# Substitutions in a nanobody against a Terriglobia ferredoxin

The target is a ferredoxin from Terriglobia: MSAAASRARRPTAKTGASTIHKIELDTPDGRHTIECEDSEFVWNAAARAGLRLPSICHQGRCLTCAAKLLKGEVDQAAAVSYFEADRAAGFTLLCTARPRTDLVIETHQQDAMRKHRQAEGLPAPYA

The starting nanobody (VHH) is: QVQLQESGGGLVQAGGSLRLSCAASGRTRHIYLMGWYRQAPGKERELVATITNRGGAEYADSVRGRFTIARDNAKNTVYLQMNSLNPEDTAVYYCNAVQYSFDSGEDYNYWGQGTQVTVSS

Backbone model:
């Protein structure tokens, strides 16, 4: 979610296990359910499942992978340019989002996120 | 906090059509899924169709191709168009809405009171 909500994952006495989350993606082409490990970016899990979601930079900068988070929590610590106002408005950048819970996501939200960034006086690439 | 008002049920001959409506009111923020379920006498409630805010629909196999779920976001209303009805579709139909609370991290399910659909042979 926000940088303030992100947490460094503390290694425990786990042996190679990760938590798998159910991700429901509402795309313009229809609904899809995929699995995503807590160590994996949602965009990458979608691609592995055969979905073609928008992306360019894969750094959490350009907003092309923007989506709305309708349910759940993500870690956005890998994003170069993600602000608390984005989290509070319900946006996530799928190319740098790792799930912390099961998620429900509305994809293809780059235009909406750009408008939000402009309204907040924050960087709005491709505006 | 969410109220669901169903309408459109009734008696119809086999092969006929009905259109159910479900209007959502109250604190509808963060509803992410709406749908229809049905329950025939002596049976468990079963899913009929669901729809997302963007219009992504899913259907039970038994109704696919005959029923269509749609929504009007401006009216917070979901519709179920039921065509080619047969007596096995006879049931009480319930509207459902699923709301997520970011504060608690939990889903809340809301149900209408149900509307009877009876299909005569």
């Amino acid at each position: 979610m926000s940088a303030a909500a992100s947490r460094a994952r503390r290694p425990t006495a786990k042996t190679g296990a990760s938590t798998i989350h159910k991700i429901e993606l509402d795309t313009p082409d229809g609904r899809h359910t995929i699995e995503c490990e807590d160590s994996e970016f949602v965009w990458n899990a979608a691609a592995r499942a055969g979905l073609r979601l928008p992306s360019i930079c894969h750094q959490g900068r350009c907003l092309t992978c923007a989506a709305k988070l309708l349910k759940g929590e993500v870690d956005q610590a890998a994003a170069v340019s993600y602000f608390e106002a984005d989290r509070a408005a319900g946006f996530t950048l799928l190319c740098t989002a790792r799930p912390r819970t099961d998620l429900v996501i509305e994809t293809h939200q780059q235009d909406a996120m750009r408008k939000h960034r402009q309204a907040e006086g924050l960087p709005a690439p491709y505006a | 906090q969410v109220q669901l008002q169903e309408s459109g049920g009734g008696l119809v001959q086999a092969g006929g059509s009905l259109r159910l409506s479900c209007a959502a009111s109250g604190r509808t923020r963060h509803i992410y899924l709406m749908g229809w379920y049905r329950q025939a006498p002596g049976k468990e409630r079963e899913l009929v169709a669901t729809i997302t805010n963007r219009g992504g629909a899913e259907y039970a196999d038994s109704v696919r191709g005959r029923f269509t779920i749609a929504r009007d976001n401006a009216k917070n209303t979901v519709y179920l168009q039921m065509n080619s009805l047969n007596p096995e579709d006879t049931a009480v139909y319930y509207c459902n809405a699923v709301q997520y609370s970011f504060d608690s991290g939990e889903d809340y399910n809301y149900w209408g009171q149900g509307t009877q659909v009876t299909v005569s042979s």

The site centres on two target stretches, Asp26 to Arg31 and Leu69 to Glu73, alongside Val104 to Gln109 and a helix end at Ala88 and Ala89. The binder's CDR2 faces the first stretch, while CDR1 and CDR3 meet the second. Numbering is sequential along each chain. Every structure and binding outcome here comes from computation rather than experiment.

## Trial 1: N53L and R54S

Binder Asn53 grazes target Asp26, Leu70 and Glu106. Binder Arg54 packs against Asp26 and hydrogen-bonds to the target backbone at Asp26 and Thr107. The model says this pair weakens the interface.

Leu53 rests on Leu70 and Glu106, and both new residues bond to Asp26, but that may not repay the lost Thr107 bond.

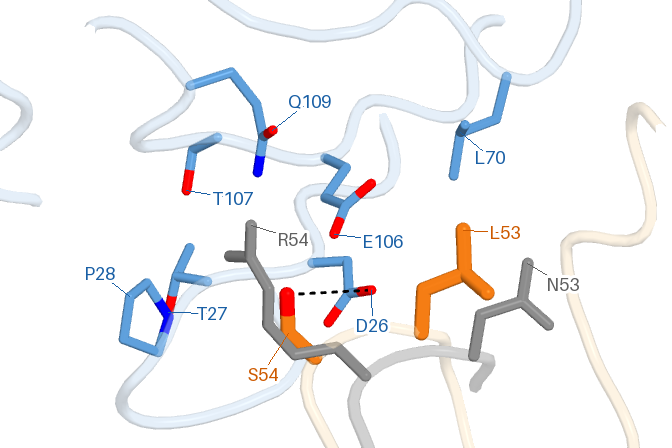
N53L and R54S near target Asp26, Glu106 and Thr107, with old side chains gray, new ones orange and target residues blue. In every panel, a dashed line is a polar contact in that particular model; the description keeps to bonds found in a majority of the models.

## Trial 2: G56L and Y100G

Binder Gly56 bonds through its backbone to target Arg31, and binder Tyr100 lies against target Lys71 and Gly72. The pair is predicted to be very detrimental relative to the working design, still the starting sequence.

No reliable pose emerges. Crowding at 56 or losing the ring at 100 could be responsible.

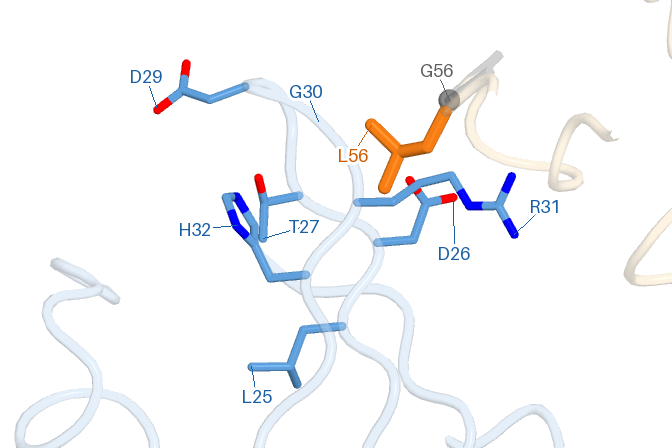
G56L laid onto the earlier pose, near target Asp26, Gly30 and Arg31.

## Trial 3: R54L

Binder Arg54, with its bonds to the target backbone, now changes alone. Once leucine is introduced, the modelled interaction weakens.

Leu54 touches target Thr27, Pro28 and Glu106, but its side chain cannot donate a hydrogen bond. Packing alone seems insufficient here.

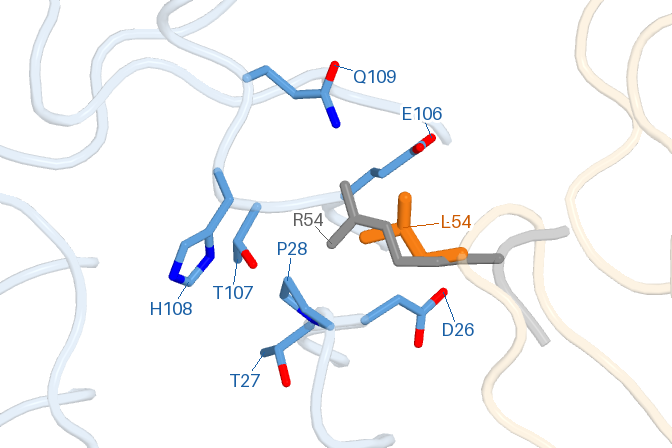
R54L beside target Thr27, Pro28 and Glu106.

## Trial 4: T52H and R54P

Binder Thr52 hydrogen-bonds to target Asp26 and nestles against Asp26 and Arg31, while binder Arg54 also holds Asp26. As for this pair, the variant is predicted to bind far more loosely.

The model cannot place it confidently. Histidine may be too bulky, and proline lacks the backbone NH that could bond to Asp26.

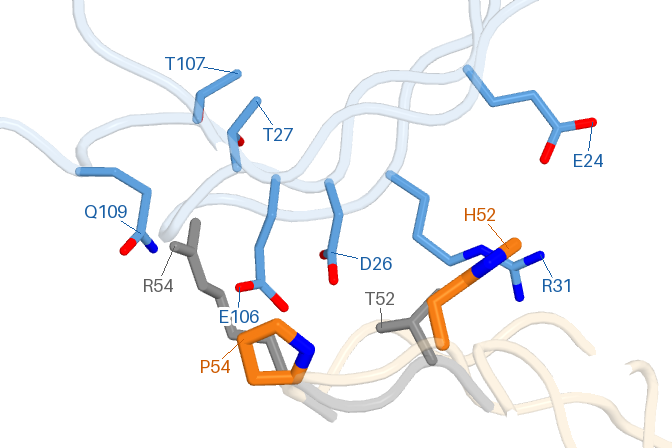
T52H and R54P laid onto the earlier pose, near target Asp26 and Arg31.

## Trial 5: Y32E and E58Y

Binder Tyr32 covers target Leu70, Lys71 and Val104, and binder Glu58 forms a salt bridge with target Arg31. Put simply, the binder is expected to stick much less tightly.

There is no dependable pose, but putting a charge on a greasy patch and removing a salt bridge are both plausible costs.

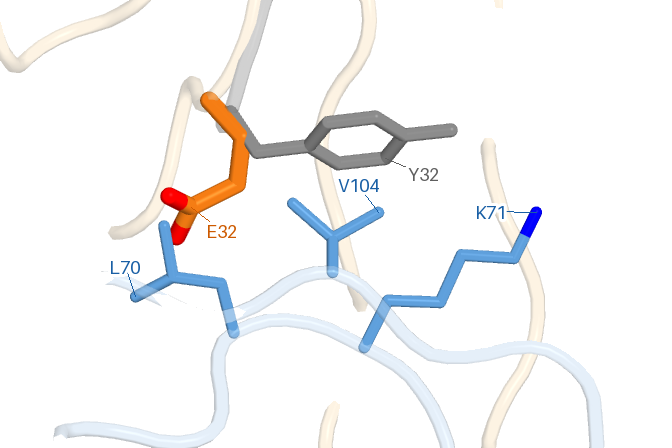
Y32E laid onto the earlier pose, by target Leu70, Lys71 and Val104.

## Trial 6: T52R and R54F

Binder Thr52 and Arg54 both hydrogen-bond to target Asp26. The model says these replacements greatly weaken the interface.

The pose is uncertain. Arginine might repel target Arg31, and the phenylalanine ring has no donor for the target backbone.

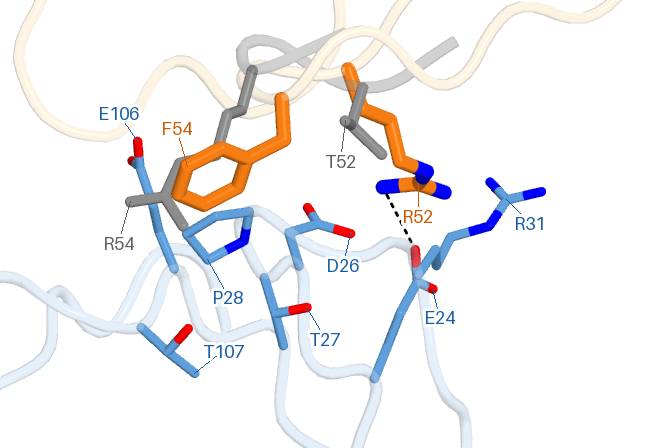
T52R and R54F near target Asp26, Arg31 and Thr107.

## Trial 7: T52R

This trial isolates binder Thr52, tucked against target Asp26 and Arg31. T52R alone is predicted to be strongly detrimental.

Arg52 gains a salt bridge to target Glu24 but sits close to the positive Arg31. The pose shifts, and although bonds form elsewhere, binder Thr50 and Gly56 lose theirs to Arg31. Both length and charge probably suit this spot poorly.

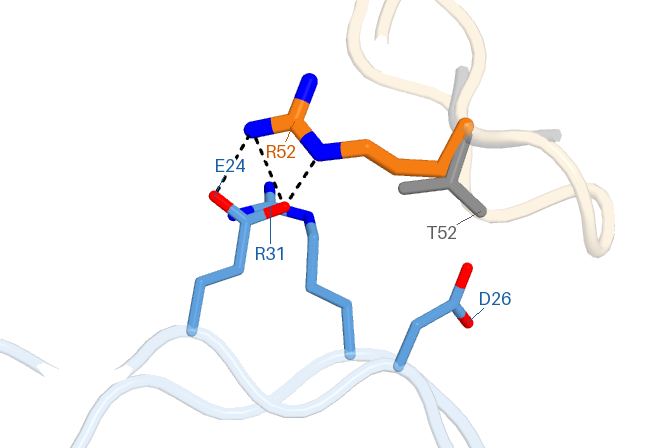
T52R among target Glu24, Asp26 and Arg31.

## Trial 8: R54E

This reverses the charge of binder Arg54, which reaches the backbone of target Asp26 and Thr107. Once glutamate is in, the computed interaction weakens sharply.

No convincing pose results. A carboxylate cannot donate to backbone carbonyls, and target Asp26 and Glu106 may repel it.

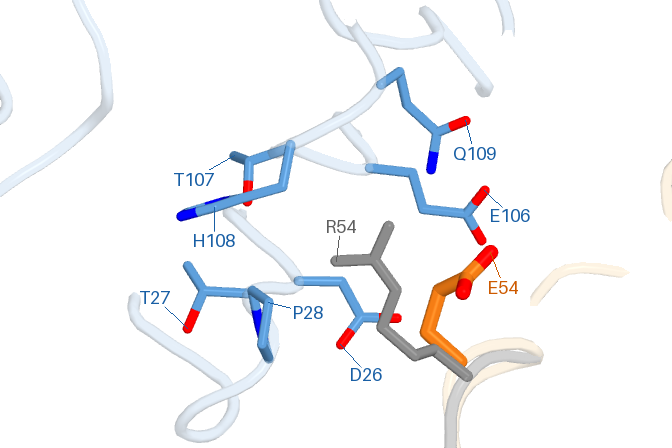
R54E laid onto the earlier pose, near target Asp26, Glu106 and Thr107.

## Trial 9: Y32R and Y100K

Binder Tyr32 and Tyr100 both lean on target Lys71. With this pair, predicted binding is far looser.

The geometry is unresolved, but two positive side chains around a lysine plausibly trade aromatic packing for repulsion.

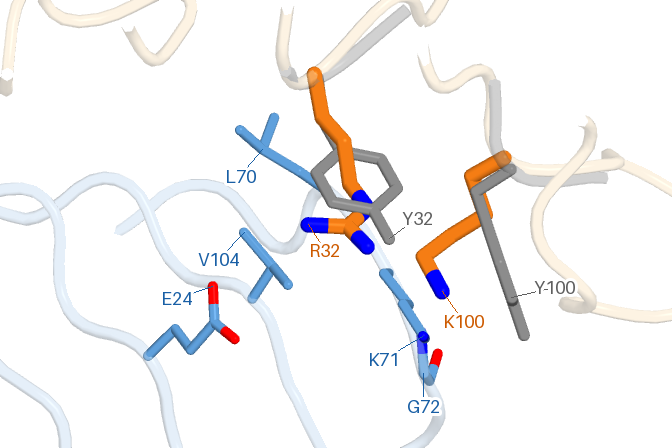
Y32R and Y100K laid onto the earlier pose, around target Leu70 and Lys71.

## Trial 10: G56Y

Binder Gly56 contributes a backbone bond to target Arg31. In short, tyrosine here is expected to make the binder stick much less tightly.

Tyr56 contacts target Asp26 and Gly30 and bonds to the backbone of Thr27 and Pro28. However, the pose moves: binder Thr50 loses its bond to Arg31, and binder Thr52 and Glu58 lose packing. Accommodating the ring apparently costs more than the new contacts return.

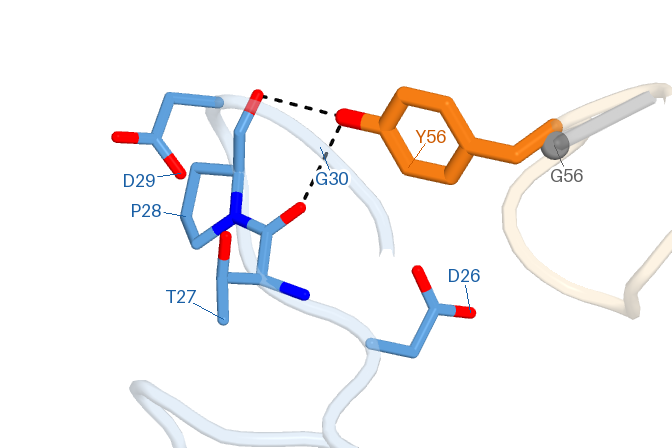
G56Y near target Asp26 to Gly30, with the old binder laid onto the new pose.

## Trial 11: L33Y and T50E

Binder Leu33 only brushes target Arg31, while binder Thr50 hydrogen-bonds to it. The model says the pair weakens the interface.

Tyr33 bonds to target Glu24 and Arg31, and Glu50 forms a salt bridge with Arg31. Yet the shifted binder loses its Glu58 salt bridge and Gly56 bond, so Arg31 may simply be swapping partners.

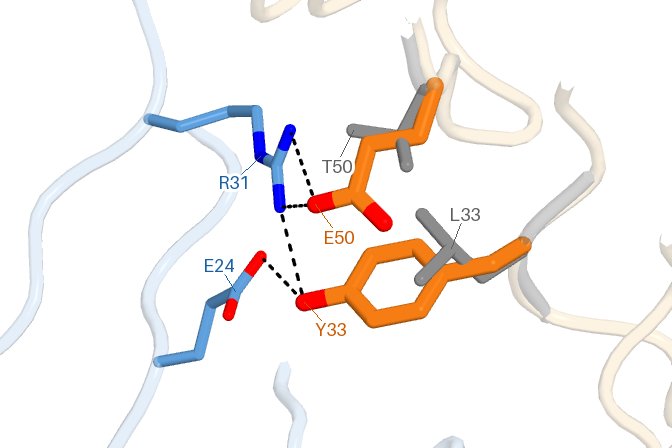
L33Y and T50E by target Glu24 and Arg31, with the old binder laid onto the new pose.

## Trial 12: R54W

Binder Arg54, bonded to the backbone of target Asp26 and Thr107, becomes tryptophan. The substitution is predicted to be beneficial, and it enters the working design.

Trp54 bonds to Asp26 through its backbone, keeps the Thr107 bond, and spreads over target Asp26, Thr27, Pro28 and His108. Binder Arg29 also gains contacts at the target's helix end. Indole probably suits the site by combining a broad surface with the donor that leucine lacks.

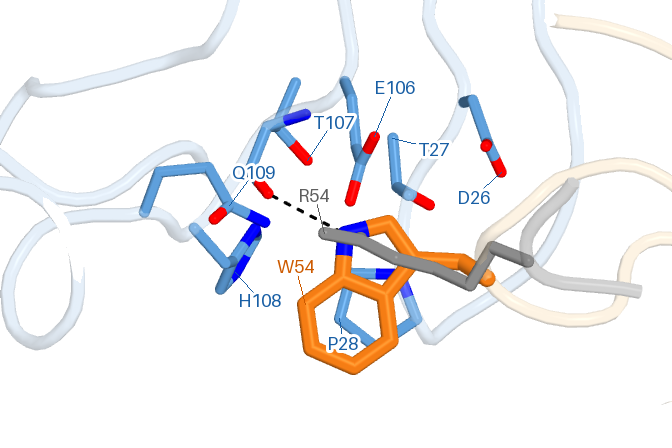
R54W beside target Asp26, Pro28, Thr107 and His108.

## Trial 13: R29L and T50E

Binder Arg29 now bonds to the backbone of target Ala88 and Ala89, and binder Thr50 to target Arg31. Once both change, the modelled interaction weakens greatly.

No trustworthy pose remains. Leucine cannot reproduce arginine's bonds to the helix end, though T50E may share the blame.

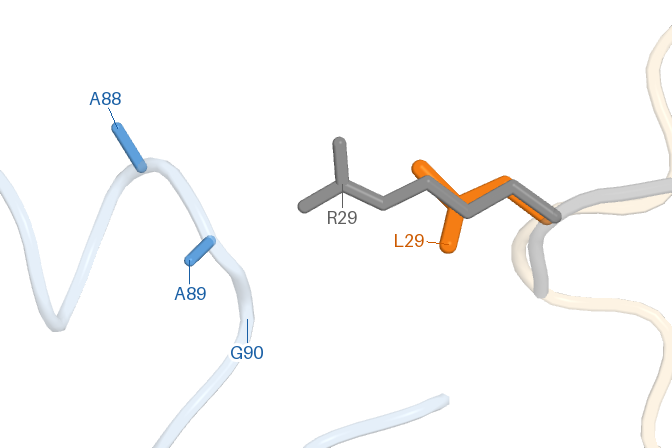
R29L laid onto the earlier pose, by target Ala88, Ala89 and Gly90.

## Trial 14: G56N and F102Y

Binder Gly56 bonds to target Arg31, and binder Phe102 lies along target Leu69, Leu70 and Lys71. This variant is predicted to bind more tightly, so both substitutions join R54W in the working design.

Asn56 bonds to target Asp26 and the backbone of Thr27 and Gly30, while Tyr102 bonds to the backbone of target Gly72. These gains seem to outweigh the loss of binder Thr50's bond and Glu58's packing with Arg31. Neither substitution is tested alone, so the credit cannot be divided.

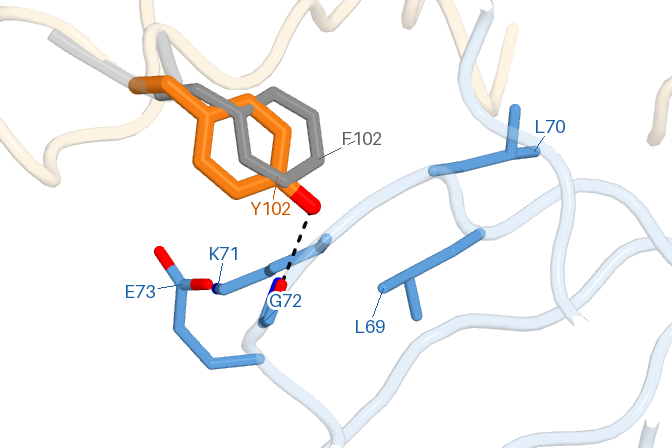
F102Y alongside target Leu69 to Glu73.

## Trial 15: Y100W

Binder Tyr100 rests against target Lys71. Put simply, the binder is expected to stick about as before, and the working design keeps tyrosine.

Trp100 also lies on Lys71, suggesting that either ring serves.

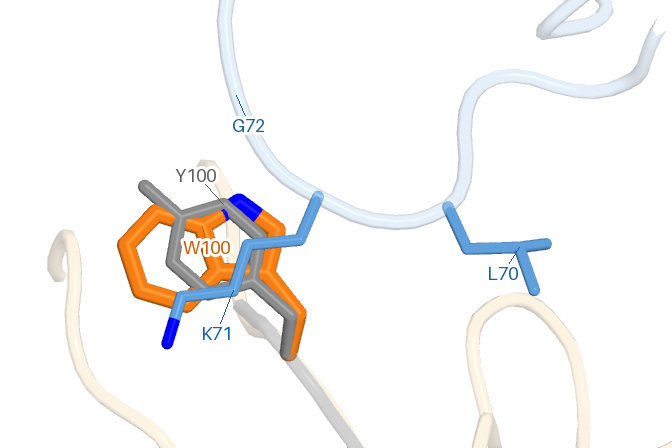
Y100W beside target Leu70, Lys71 and Gly72.

## Trial 16: Y100D and D107Y

Binder Tyr100 packs against target Lys71, while binder Asp107 pairs with its charge. The model says exchanging them severely weakens the interface.

With no credible pose, one can only infer that the placement of ring and acid matters.

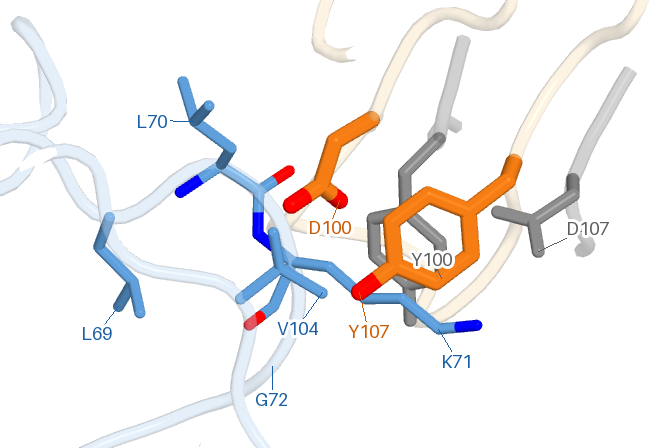
Y100D and D107Y laid onto the earlier pose, around target Lys71.

## Trial 17: L33A and Y100N

Binder Leu33 makes glancing contact with target Arg31, and binder Tyr100 sits on target Lys71. The pair is predicted to be highly detrimental.

The pose is too uncertain to explain this. Losing the ring may matter, or Leu33 may support the binder's own loops.

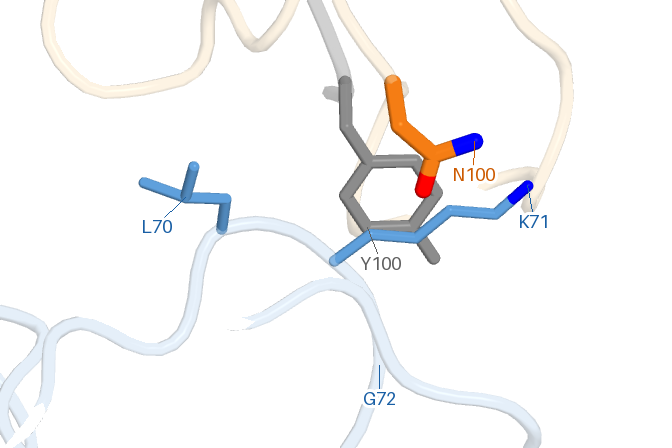
Y100N near target Leu70, Lys71 and Gly72.

## The final design and what the target wants

The best design by prediction carries R54W, G56N and F102Y: QVQLQESGGGLVQAGGSLRLSCAASGRTRHIYLMGWYRQAPGKERELVATITNWGNAEYADSVRGRFTIARDNAKNTVYLQMNSLNPEDTAVYYCNAVQYSYDSGEDYNYWGQGTQVTVSS

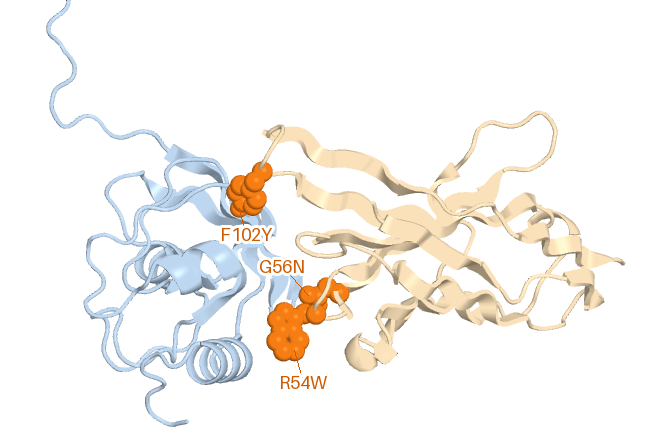
The final complex, target pale blue and binder pale orange, with R54W, G56N and F102Y as orange spheres.

Around target Asp26 and Arg31, the predictions favor a hydrogen-bonding CDR2: compact threonine at 52, and tryptophan at 54 to pack broadly while reaching the target's Thr107 backbone. Binder Asn56 and Tyr102 are favored as a pair, both bonding to target backbone.

Around target Leu70 and Lys71, they favor keeping aromatic rings at binder positions 32 and 100 and an acid at 107, with binder Arg29 at the helix end. These preferences rest mostly on paired substitutions and are less certain.

They disfavor arginine at 52, leucine or glutamate at 54, and a bulky ring at 56. Be wary, too, of new contacts that move the binder, since each variant seen to shift the pose loses existing contacts with target Arg31 and is predicted to bind less well.